# Fitting an antibody to the helices of a DUF3574 protein

A tryptophan sits on one of the helices of our target, a bacterial DUF3574 domain-containing protein, in a site otherwise rich in charged side chains. Here we compare variants of an antibody Fv against that site. Every structure and binding effect described is a computed prediction, with no measurement behind it.

Target: MQKQTLVQLFLPLRDNEGVPYPRQLFDELRAELTDVHGGVTAYLHAPAAGAWEDDDGAVQRDQVVLVEVMADHLDHAWWARYRGELEQRFGQEEILVRAFPVERV

Starting Fv: VH: QVQLQESGPGLVKPSQTLSLTCSFSGFSLSEWIYTSGWIRQPSGKGLEWLAHIRSKGDKAYNPSLKSRLTISKDTSKNQVSLKITSVTAADTAVYFCAHSSGLSYFFQYWGQGTLVTVSS VL: DIQMTQSTSSLSASVGDRVTITCRASQSIDYSLNWYQQKPGKAVKLLIYYAFQLQSGVPSRFSGSGSGTDYTLTISSLQQEDFATYFCQQSYDKPLTFGQGTKLEIK

Here is the predicted structure of the unmutated complex.
């Protein structure tokens, strides 16, 4: 039994003008996370908009890309920096990153 | 504030090897996510991508010059270097180093460029 | 290799004008189009990446548009500091390639 941390990133599929981000942007972030952490799984999440929803009605119409990373432990400084880089790259004020412990069977 | 500075010989004779160095400040090449590369601009012409090296050490070269190019990095000196063998007058250009804080192929940071002239 | 063409090599405009600069790829590049500004004696500056995304610190008067093979950079109200040469660059496939540049001259 191996204890790990599951890190989830919730990325918008579309920019603030409603235009889909190019596939290359998601391919690059998967490659980056694979280089650092090994395995990365990305999902297109149907519009069950999440717990980070503010009062802006536009968020309720957007699909998200869920990216999951299994890590041996949570490096808070690394993820805070990476979240900041993604916020710049996606032109977003805030990107939701959350983590919880998991057991690998 | 990521800053890049190119260093080169200025003048190189034909058939010699051109060596260029890019020194970084405000960023460490021992960090694990980046793409650094070289782009040149011959006088009165457009920009030409030459090569890049990534944080894990993987490299890519412009196929038109691939046999003459060698890109390397020295993380202890915080430098990326490019060598071009068997230079000719066609290699006369301003040489830029450029950098991305990720694996992206757009370059967020550039040096001011260094002119290299190939002349006998 | 993907060839990038900027059909206009030079254009002149006045402060306050709306200026557009065009770039065409020899094949579809799926928004993998970046714009740079070059001034003599200064480092090249990234303006727009992935066709629409404004780089941090770039004034909002700069915007990008386009799809497929045809892309544009727009300056909504030209300022004196915008005198420069503008290059497009595709990041869809290697070798990475640039347009020939458009020199913007301010009257």
């Amino acid at each position: 039994m191996q204890k790990q941390t599951l890190v989830q990133l919730f990325l918008p599929l579309r920019d603030n003008e409603g235009v889909p981000y190019p596939r290359q942007l998601f391919d690059e972030l998967r490659a980056e996370l694979t280089d650092v952490h090994g395995g990365v799984t990305a999902y297109l999440h149907a519009p069950a908009a999440g717990a980070w929803e503010d009062d802006d009605g536009a968020v309720q119409r957007d699909q998200v890309v869920l990216v999951e990373v299994m890590a041996d432990h949570l490096d808070h400084a690394w993820w805070a920096r990476y979240r900041g880089e993604l916020e710049q790259r996606f032109g977003q004020e805030e990107i939701l990153v959350r983590a919880f412990p998991v057991e690998r069977v | 504030q990521v800053q890049l500075q190119e260093s080169g010989p200025g003048l190189v004779k034909p058939s010699q090897t051109l060596s260029l160095t890019c020194s970084f400040s405000g960023f460490s090449l021992s960090e694990w996510i980046y793409t650094s590369g070289w782009i040149r601009q011959p006088s009165g012409k457009g920009l030409e991508w030459l090569a890049h090296i990534r944080s894990k050490g993987d490299k890519a070269y412009n196929p038109s010059l691939k046999s003459r190019l060698t890109i390397s990095k020295d993380t202890s000196k915080n430098q990326v270097s490019l060598k071009i063998t068997s230079v000719t007058a066609a290699d006369t250009a301003v040489y830029f180093c450029a950098h991305s804080s990720g694996l992206s192929y757009f370059f967020q940071y550039w040096g001011q460029g260094t002119l290299v002239t190939v002349s006998s | 290799d993907i060839q990038m063409t900027q059909s206009t090599s030079s254009l002149s405009a006045s402060v306050g004008d709306r200026v557009t600069i065009t770039c065409r790829a020899s094949q579809s590049i799926d928004y993998s189009l970046n714009w740079y500004q070059q001034k003599p004696g200064k480092a090249v500056k990234l303006l727009i990446y992935y066709a629409f995304q404004l780089q941090s610190g770039v004034p909002s008067r700069f915007s990008g548009s386009g799809s497929g093979t045809d892309y544009t950079l727009t300056i909504s109200s030209l300022q004196q500091e915008d005198f420069a040469t503008y290059f497009c660059q595709q990041s869809y496939d290697k070798p990475l390639t640039f347009g020939q540049g458009t020199k913007l001259e301010i009257k």

Antibody residues are marked VH or VL and numbered sequentially along each chain. Residues without a chain label belong to the target.

## 1. VL tyrosine 49 to threonine

This framework tyrosine lies against Arg89 and hydrogen-bonds to the backbone of Gln88 and Arg89. Predicted affinity after the substitution: reduced.

The complex cannot be modelled reliably. Threonine is probably too short to reach that backbone, and the start remains the running best.

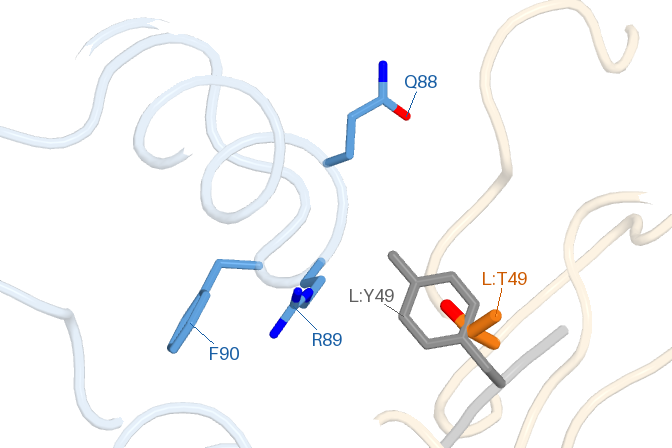
VL tyrosine 49 (gray) to threonine (orange), with the target's Gln88, Arg89 and Phe90 in blue. Dashes in these pictures mark polar contacts in a single prediction; the description keeps to bonds found in a majority of the models.

## 2. VH serine 101 to lysine

This CDR-H3 serine only grazes Glu85. The predicted call on lysine: essentially no effect on binding.

Despite its opposite charge, lysine also just brushes Glu85, while VH Ile33 loses contact with Trp78. The substitution is not kept.

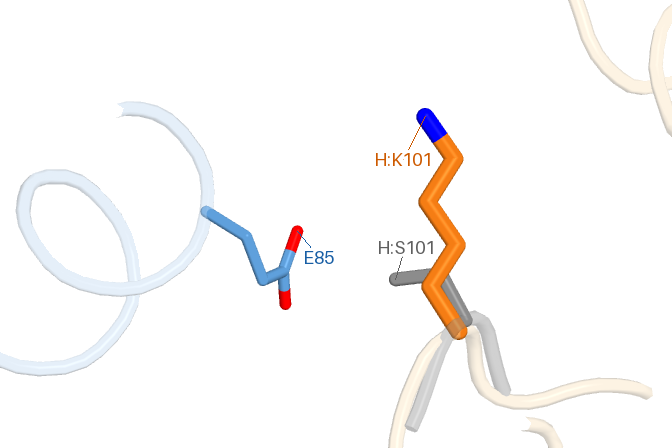
VH serine 101 to lysine, beside Glu85.

## 3. VH lysine 56 to arginine, VH serine 104 to tyrosine, VL serine 56 to tyrosine

VH Lys56 rests on Asp35, VH Ser104 hydrogen-bonds to Glu28, and VL Ser56 skims Gln88. After these substitutions, the Fv is expected to bind far more loosely.

No trustworthy arrangement emerges. All three side chains grow, so crowding is plausible, but none can be singled out.

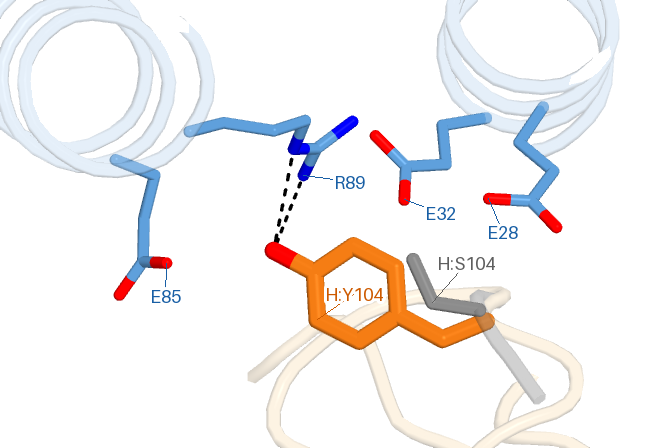
VH serine 104 to tyrosine, with Glu28, Glu32, Glu85 and Arg89.

## 4. VH isoleucine 33 to tyrosine

This CDR-H1 isoleucine nestles among Glu32, Val36, Trp78 and Tyr82. The variant's modelled grip is far looser than before.

Its placement on the target is uncertain. This largely hydrophobic patch may suit a compact branched side chain better than a long, polar-tipped ring.

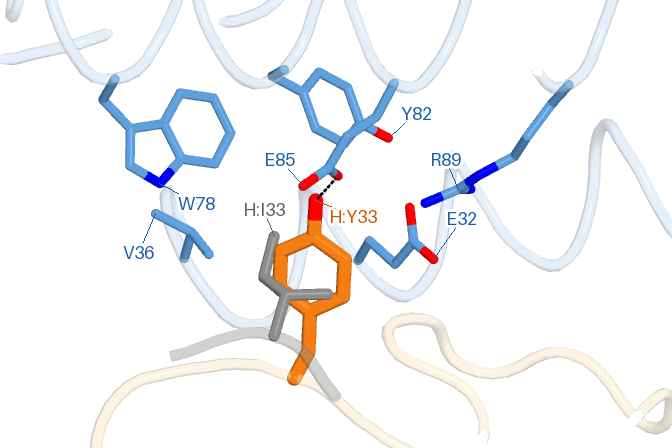
VH isoleucine 33 to tyrosine, among Glu32, Val36, Trp78 and Tyr82.

## 5. VH tyrosine 105 to serine, VL phenylalanine 52 to serine

VH Tyr105 hardly reaches Glu28, while VL Phe52 leans on Val19. All told, this candidate is predicted to bind much more strongly, and it becomes the running best.

VH Ser105 lightly touches Gln24 and Glu28, as VL Ser52 does Asp15 and Val19. Such faint contacts do not explain the gain, though shedding bulk at either position may help the Fv settle.

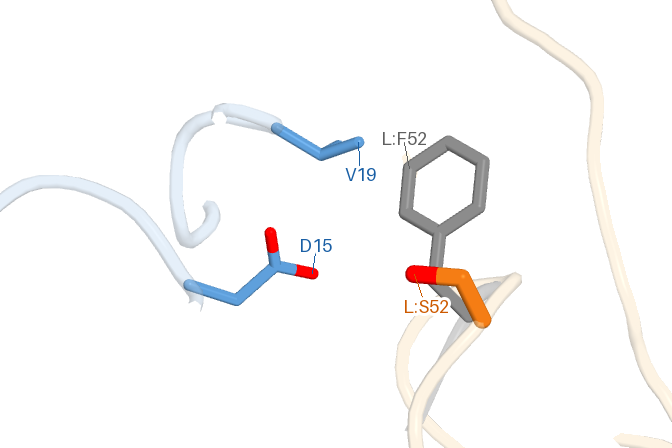
VL phenylalanine 52 to serine, near Asp15 and Val19.

## 6. VH glutamate 31 to aspartate, VH tryptophan 32 to serine, VH leucine 103 to tyrosine

VH Glu31 grazes Arg81. VH Trp32 covers Trp78, Arg81, Tyr82 and Glu85, hydrogen-bonding to the last. VH Leu103 meets Ala31 and Glu32, with a backbone hydrogen bond to Glu32. Computed affinity after the substitutions: improved, so all three carry forward.

VH Tyr103 keeps the leucine's contacts, reaches Glu28 and Asp35, and hydrogen-bonds to Asp35. VH Asp31 stays peripheral, and VH Ser32 makes no lasting contact. The tyrosine may outweigh the lost tryptophan, but this candidate cannot separate them.

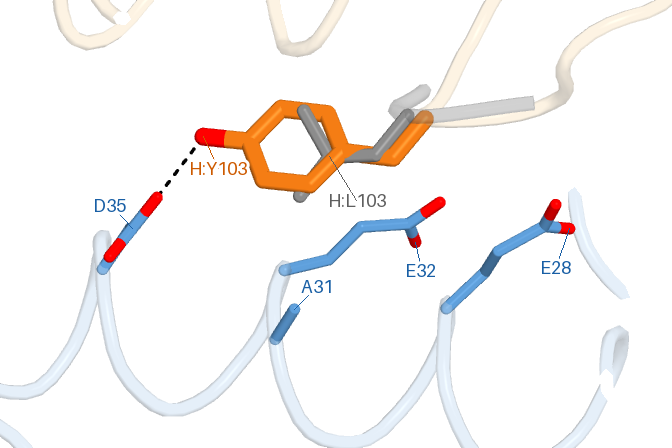
VH leucine 103 to tyrosine, along Glu28, Ala31, Glu32 and Asp35.

## 7. VH lysine 56 to isoleucine, VH tyrosine 103 to lysine

Both outgoing residues touch Asp35, and the tyrosine also stretches along its helix. The predicted call: greatly reduced binding.

No dependable binding geometry results. Asp35 would lose both a positive neighbour and its tyrosine partner, and a flexible lysine may be a poor stand-in for the ring.

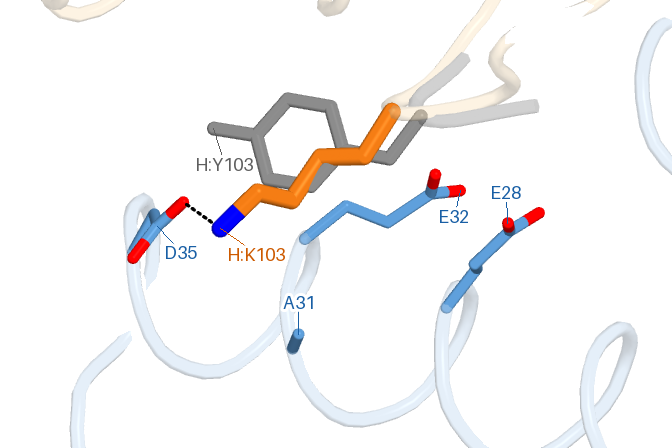
VH tyrosine 103 to lysine, with Glu28, Ala31, Glu32 and Asp35.

## 8. VH isoleucine 33 to tyrosine, VL serine 52 to isoleucine

VH Ile33 occupies the patch around Val36, and VL Ser52 skirts Asp15 and Val19. After both substitutions, the Fv is expected to bind more loosely.

VH Tyr33 leaves Val36 and hydrogen-bonds to Glu85, VL Ile52 meets Val19, and VH Asp31 gains a salt bridge to Arg81. As candidate 4 suggests, the isoleucine's fit may be worth more than these additions.

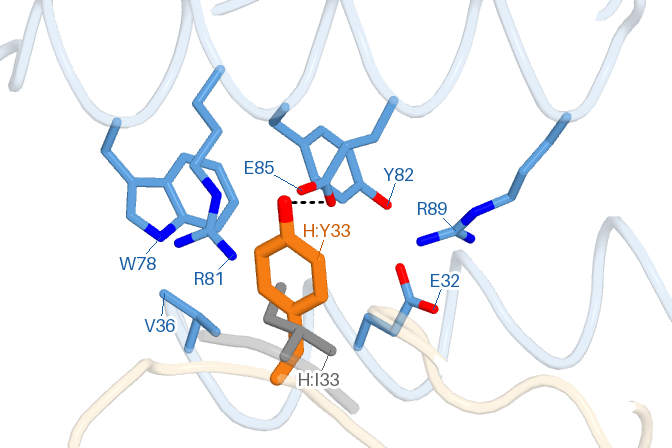
VH isoleucine 33 to tyrosine, near Val36, Trp78, Tyr82 and Glu85.

## 9. VH tyrosine 103 to phenylalanine

This substitution removes only the hydroxyl from the tyrosine that hydrogen-bonds to Asp35. The variant's computed grip is looser than before.

The ring still lies on Ala31, Glu32 and Asp35, but the Asp35 hydrogen bond and the Glu28 contact disappear. The hydroxyl therefore seems to matter, probably as a donor to the carboxylate.

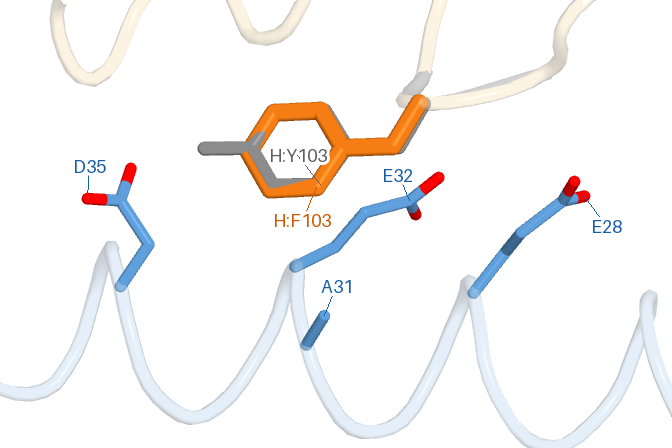
VH tyrosine 103 to phenylalanine, beside Glu28, Ala31, Glu32 and Asp35.

## 10. VH glycine 102 to phenylalanine, VH tyrosine 103 to phenylalanine, VL glutamine 53 to asparagine

VH Gly102 brushes Glu32 and Arg89, and VH Tyr103 hydrogen-bonds to Asp35. VL Gln53 hydrogen-bonds to Asp15 and rests on Tyr21. All told, this candidate is predicted to bind far more weakly.

VH Phe102 presses on Arg89, but the Asp35 bond is gone and the shorter VL Asn53 scarcely reaches its partners. These losses may outweigh new contacts elsewhere, including a salt bridge from VH Arg54 to Glu28.

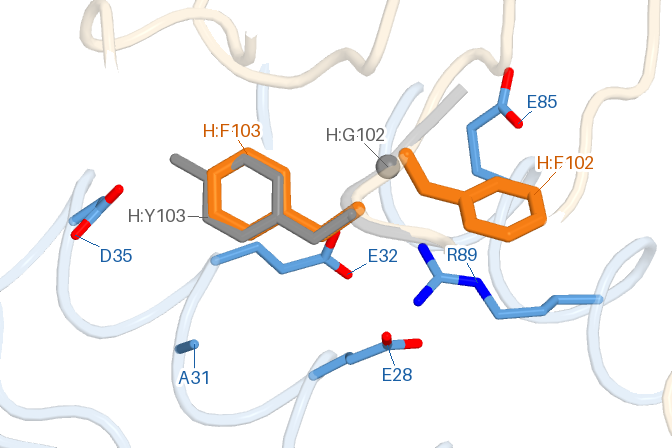
VH glycine 102 and VH tyrosine 103, each to phenylalanine, with Glu32, Asp35 and Arg89.

## 11. VH serine 104 to tyrosine, VL serine 52 to tryptophan

In the running best, VH Ser104 only skims Glu28 and Arg89, and VL Ser52 sits loosely by Asp15 and Val19. Predicted affinity after the pair: sharply reduced.

VH Tyr104 hydrogen-bonds to Glu85 and Arg89, and VL Trp52 lies on Val19. However, VH Tyr103 loses Glu28, and VL Asp30 loses Pro22 and its hydrogen bond to the Arg23 backbone. The added bulk may shift the wider interface.

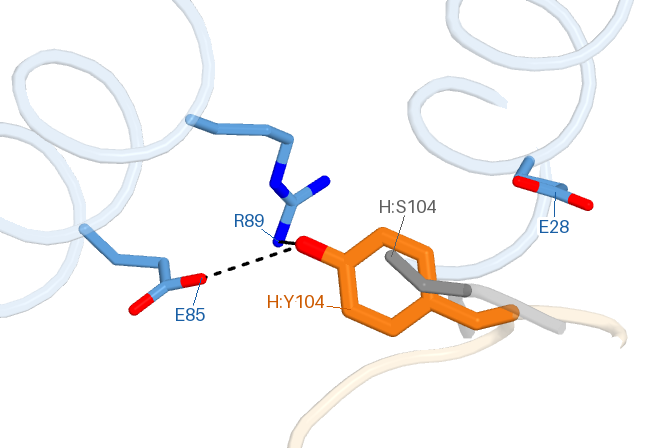
VH serine 104 to tyrosine, among Glu28, Glu85 and Arg89.

## 12. VH serine 104 to leucine, VL aspartate 30 to tyrosine

The serine grazes Glu28 and Arg89, while the aspartate holds Pro22 and the Arg23 backbone. The predicted call: reduced binding.

VH Leu104 settles against Arg89, but VL Tyr30 keeps just a glancing contact with Pro22. The missing backbone hydrogen bond, crowding in CDR-H3, or both could be responsible.

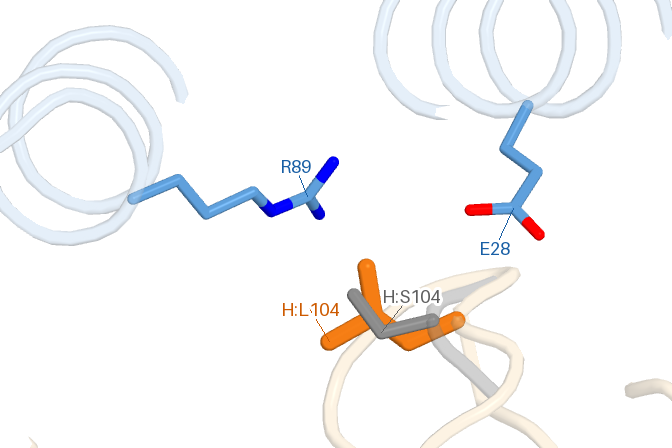
VH serine 104 to leucine, near Glu28 and Arg89.

## 13. VH serine 105 to aspartate, VL serine 32 to aspartate, VL tyrosine 92 to phenylalanine

VL Ser32 hydrogen-bonds to Gln24, which the other two only brush. VH Ser105 also borders Glu28. After these substitutions, the Fv is expected to bind much more loosely.

VH Asp105 puts a negative charge beside Glu28, VL Asp32 loses the Gln24 bond, and VL Phe92 remains marginal. VL Asp30 also lets go of Pro22 and Arg23. Repulsion and lost hydrogen bonds may both contribute.

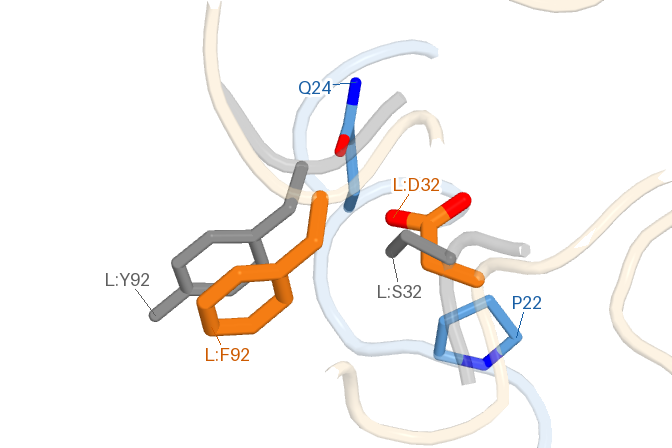
VL serine 32 to aspartate and VL tyrosine 92 to phenylalanine, with Pro22 and Gln24.

## 14. VL tyrosine 49 to arginine, VL tyrosine 92 to threonine

VL Tyr49 hydrogen-bonds to the backbone of Gln88 and Arg89, while VL Tyr92 skims Gln24. This variant's modelled grip is looser than before.

Both replacements preserve those contacts, so the cause is unclear. One possibility lies at Glu28, which trades a hydrogen bond from VL Tyr50 for one from VH Ser105.

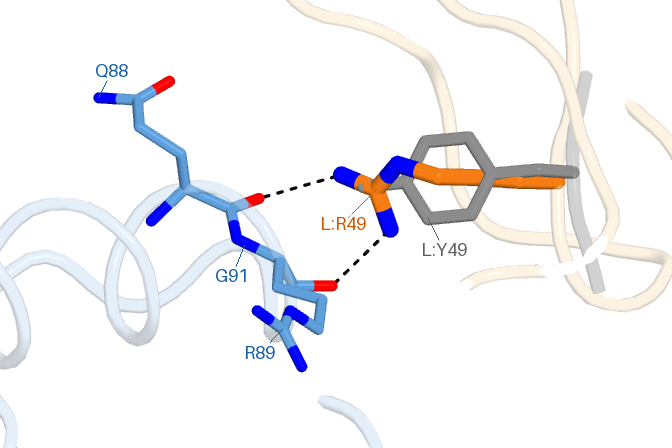
VL tyrosine 49 to arginine, beside Gln88, Arg89 and Gly91.

## 15. VH serine 32 to tryptophan

This serine has no consistent partner on the target. All told, the variant is predicted to bind more strongly, and it becomes the running best.

The restored tryptophan spreads over Trp78, Arg81, Tyr82 and Glu85 and hydrogen-bonds to Glu85, although VH Tyr103 loses its Glu28 contact. The indole probably helps by combining a broad surface with a hydrogen-bond donor. Candidate 6 apparently improves despite removing it.

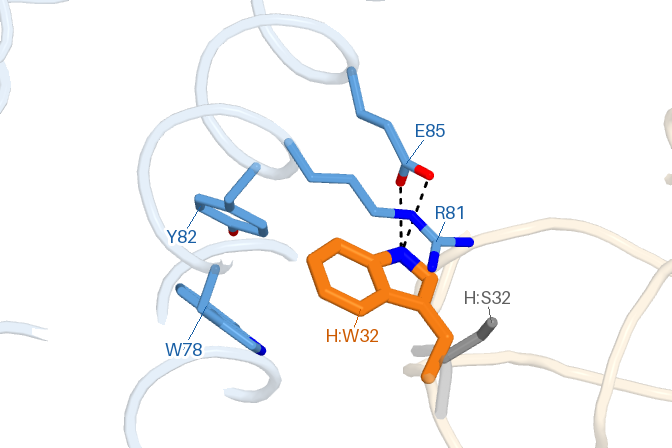
VH serine 32 to tryptophan, with Trp78, Arg81, Tyr82 and Glu85.

## 16. VL tyrosine 49 to tryptophan, VL serine 52 to methionine

VL Tyr49 holds the backbone of Gln88 and Arg89, and VL Ser52 grazes Asp15 and Val19. Computed affinity after the substitutions: reduced.

VL Trp49 still lies on Arg89 but lacks the backbone hydrogen bonds. VL Met52 reaches Val19, while CDR-L1 loses contacts at Pro20, Pro22 and Arg23. Either substitution could account for the drop.

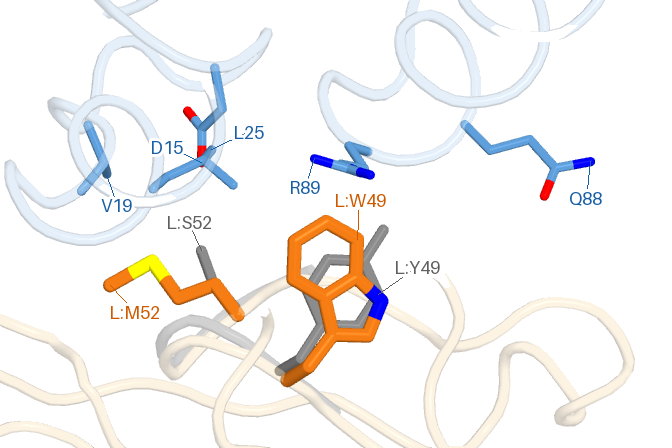
VL tyrosine 49 to tryptophan and VL serine 52 to methionine, with Asp15, Val19, Gln88 and Arg89.

## What this target wants

Candidate 15 is the overall best, predicted to bind far better than the start. It carries VH glutamate 31 to aspartate, VH leucine 103 to tyrosine, VH tyrosine 105 to serine and VL phenylalanine 52 to serine, and its interface is modelled with confidence.

Final Fv: VH: QVQLQESGPGLVKPSQTLSLTCSFSGFSLSDWIYTSGWIRQPSGKGLEWLAHIRSKGDKAYNPSLKSRLTISKDTSKNQVSLKITSVTAADTAVYFCAHSSGYSSFFQYWGQGTLVTVSS VL: DIQMTQSTSSLSASVGDRVTITCRASQSIDYSLNWYQQKPGKAVKLLIYYASQLQSGVPSRFSGSGSGTDYTLTISSLQQEDFATYFCQQSYDKPLTFGQGTKLEIK

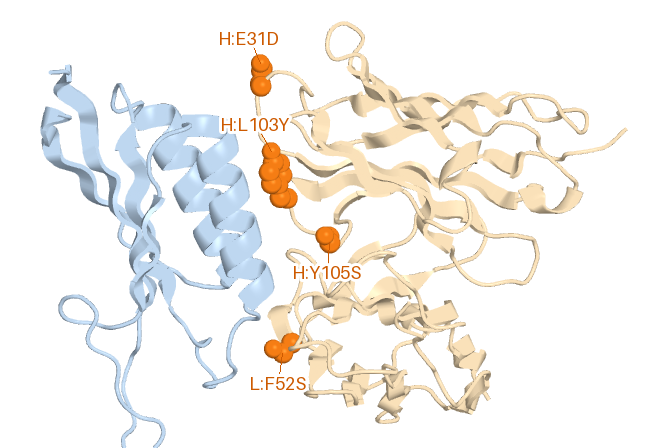
The final complex, with the target pale blue, the Fv pale orange and side chains that differ from the start as orange spheres.

The clearest evidence comes from single substitutions. The predictions favor a broad tryptophan at VH 32 over Trp78 and Glu85, a compact isoleucine at VH 33 beside Val36, a tyrosine at VH 103 offering its hydroxyl to Asp35, and a tyrosine at VL 49 reaching the backbone of Gln88 and Arg89.

Combined substitutions more tentatively favor keeping VH Lys56 near Asp35, along with the hydrogen bonds from VL Asp30 to Arg23, VL Ser32 to Gln24 and VL Gln53 to Asp15. They also favor small serines at VH 104, VH 105 and VL 52, and argue against adding negative charge beside Glu28. Bulk at VH 104 or VL 52 looks best avoided: larger side chains there make new contacts, yet every candidate that introduces one is predicted to bind more weakly.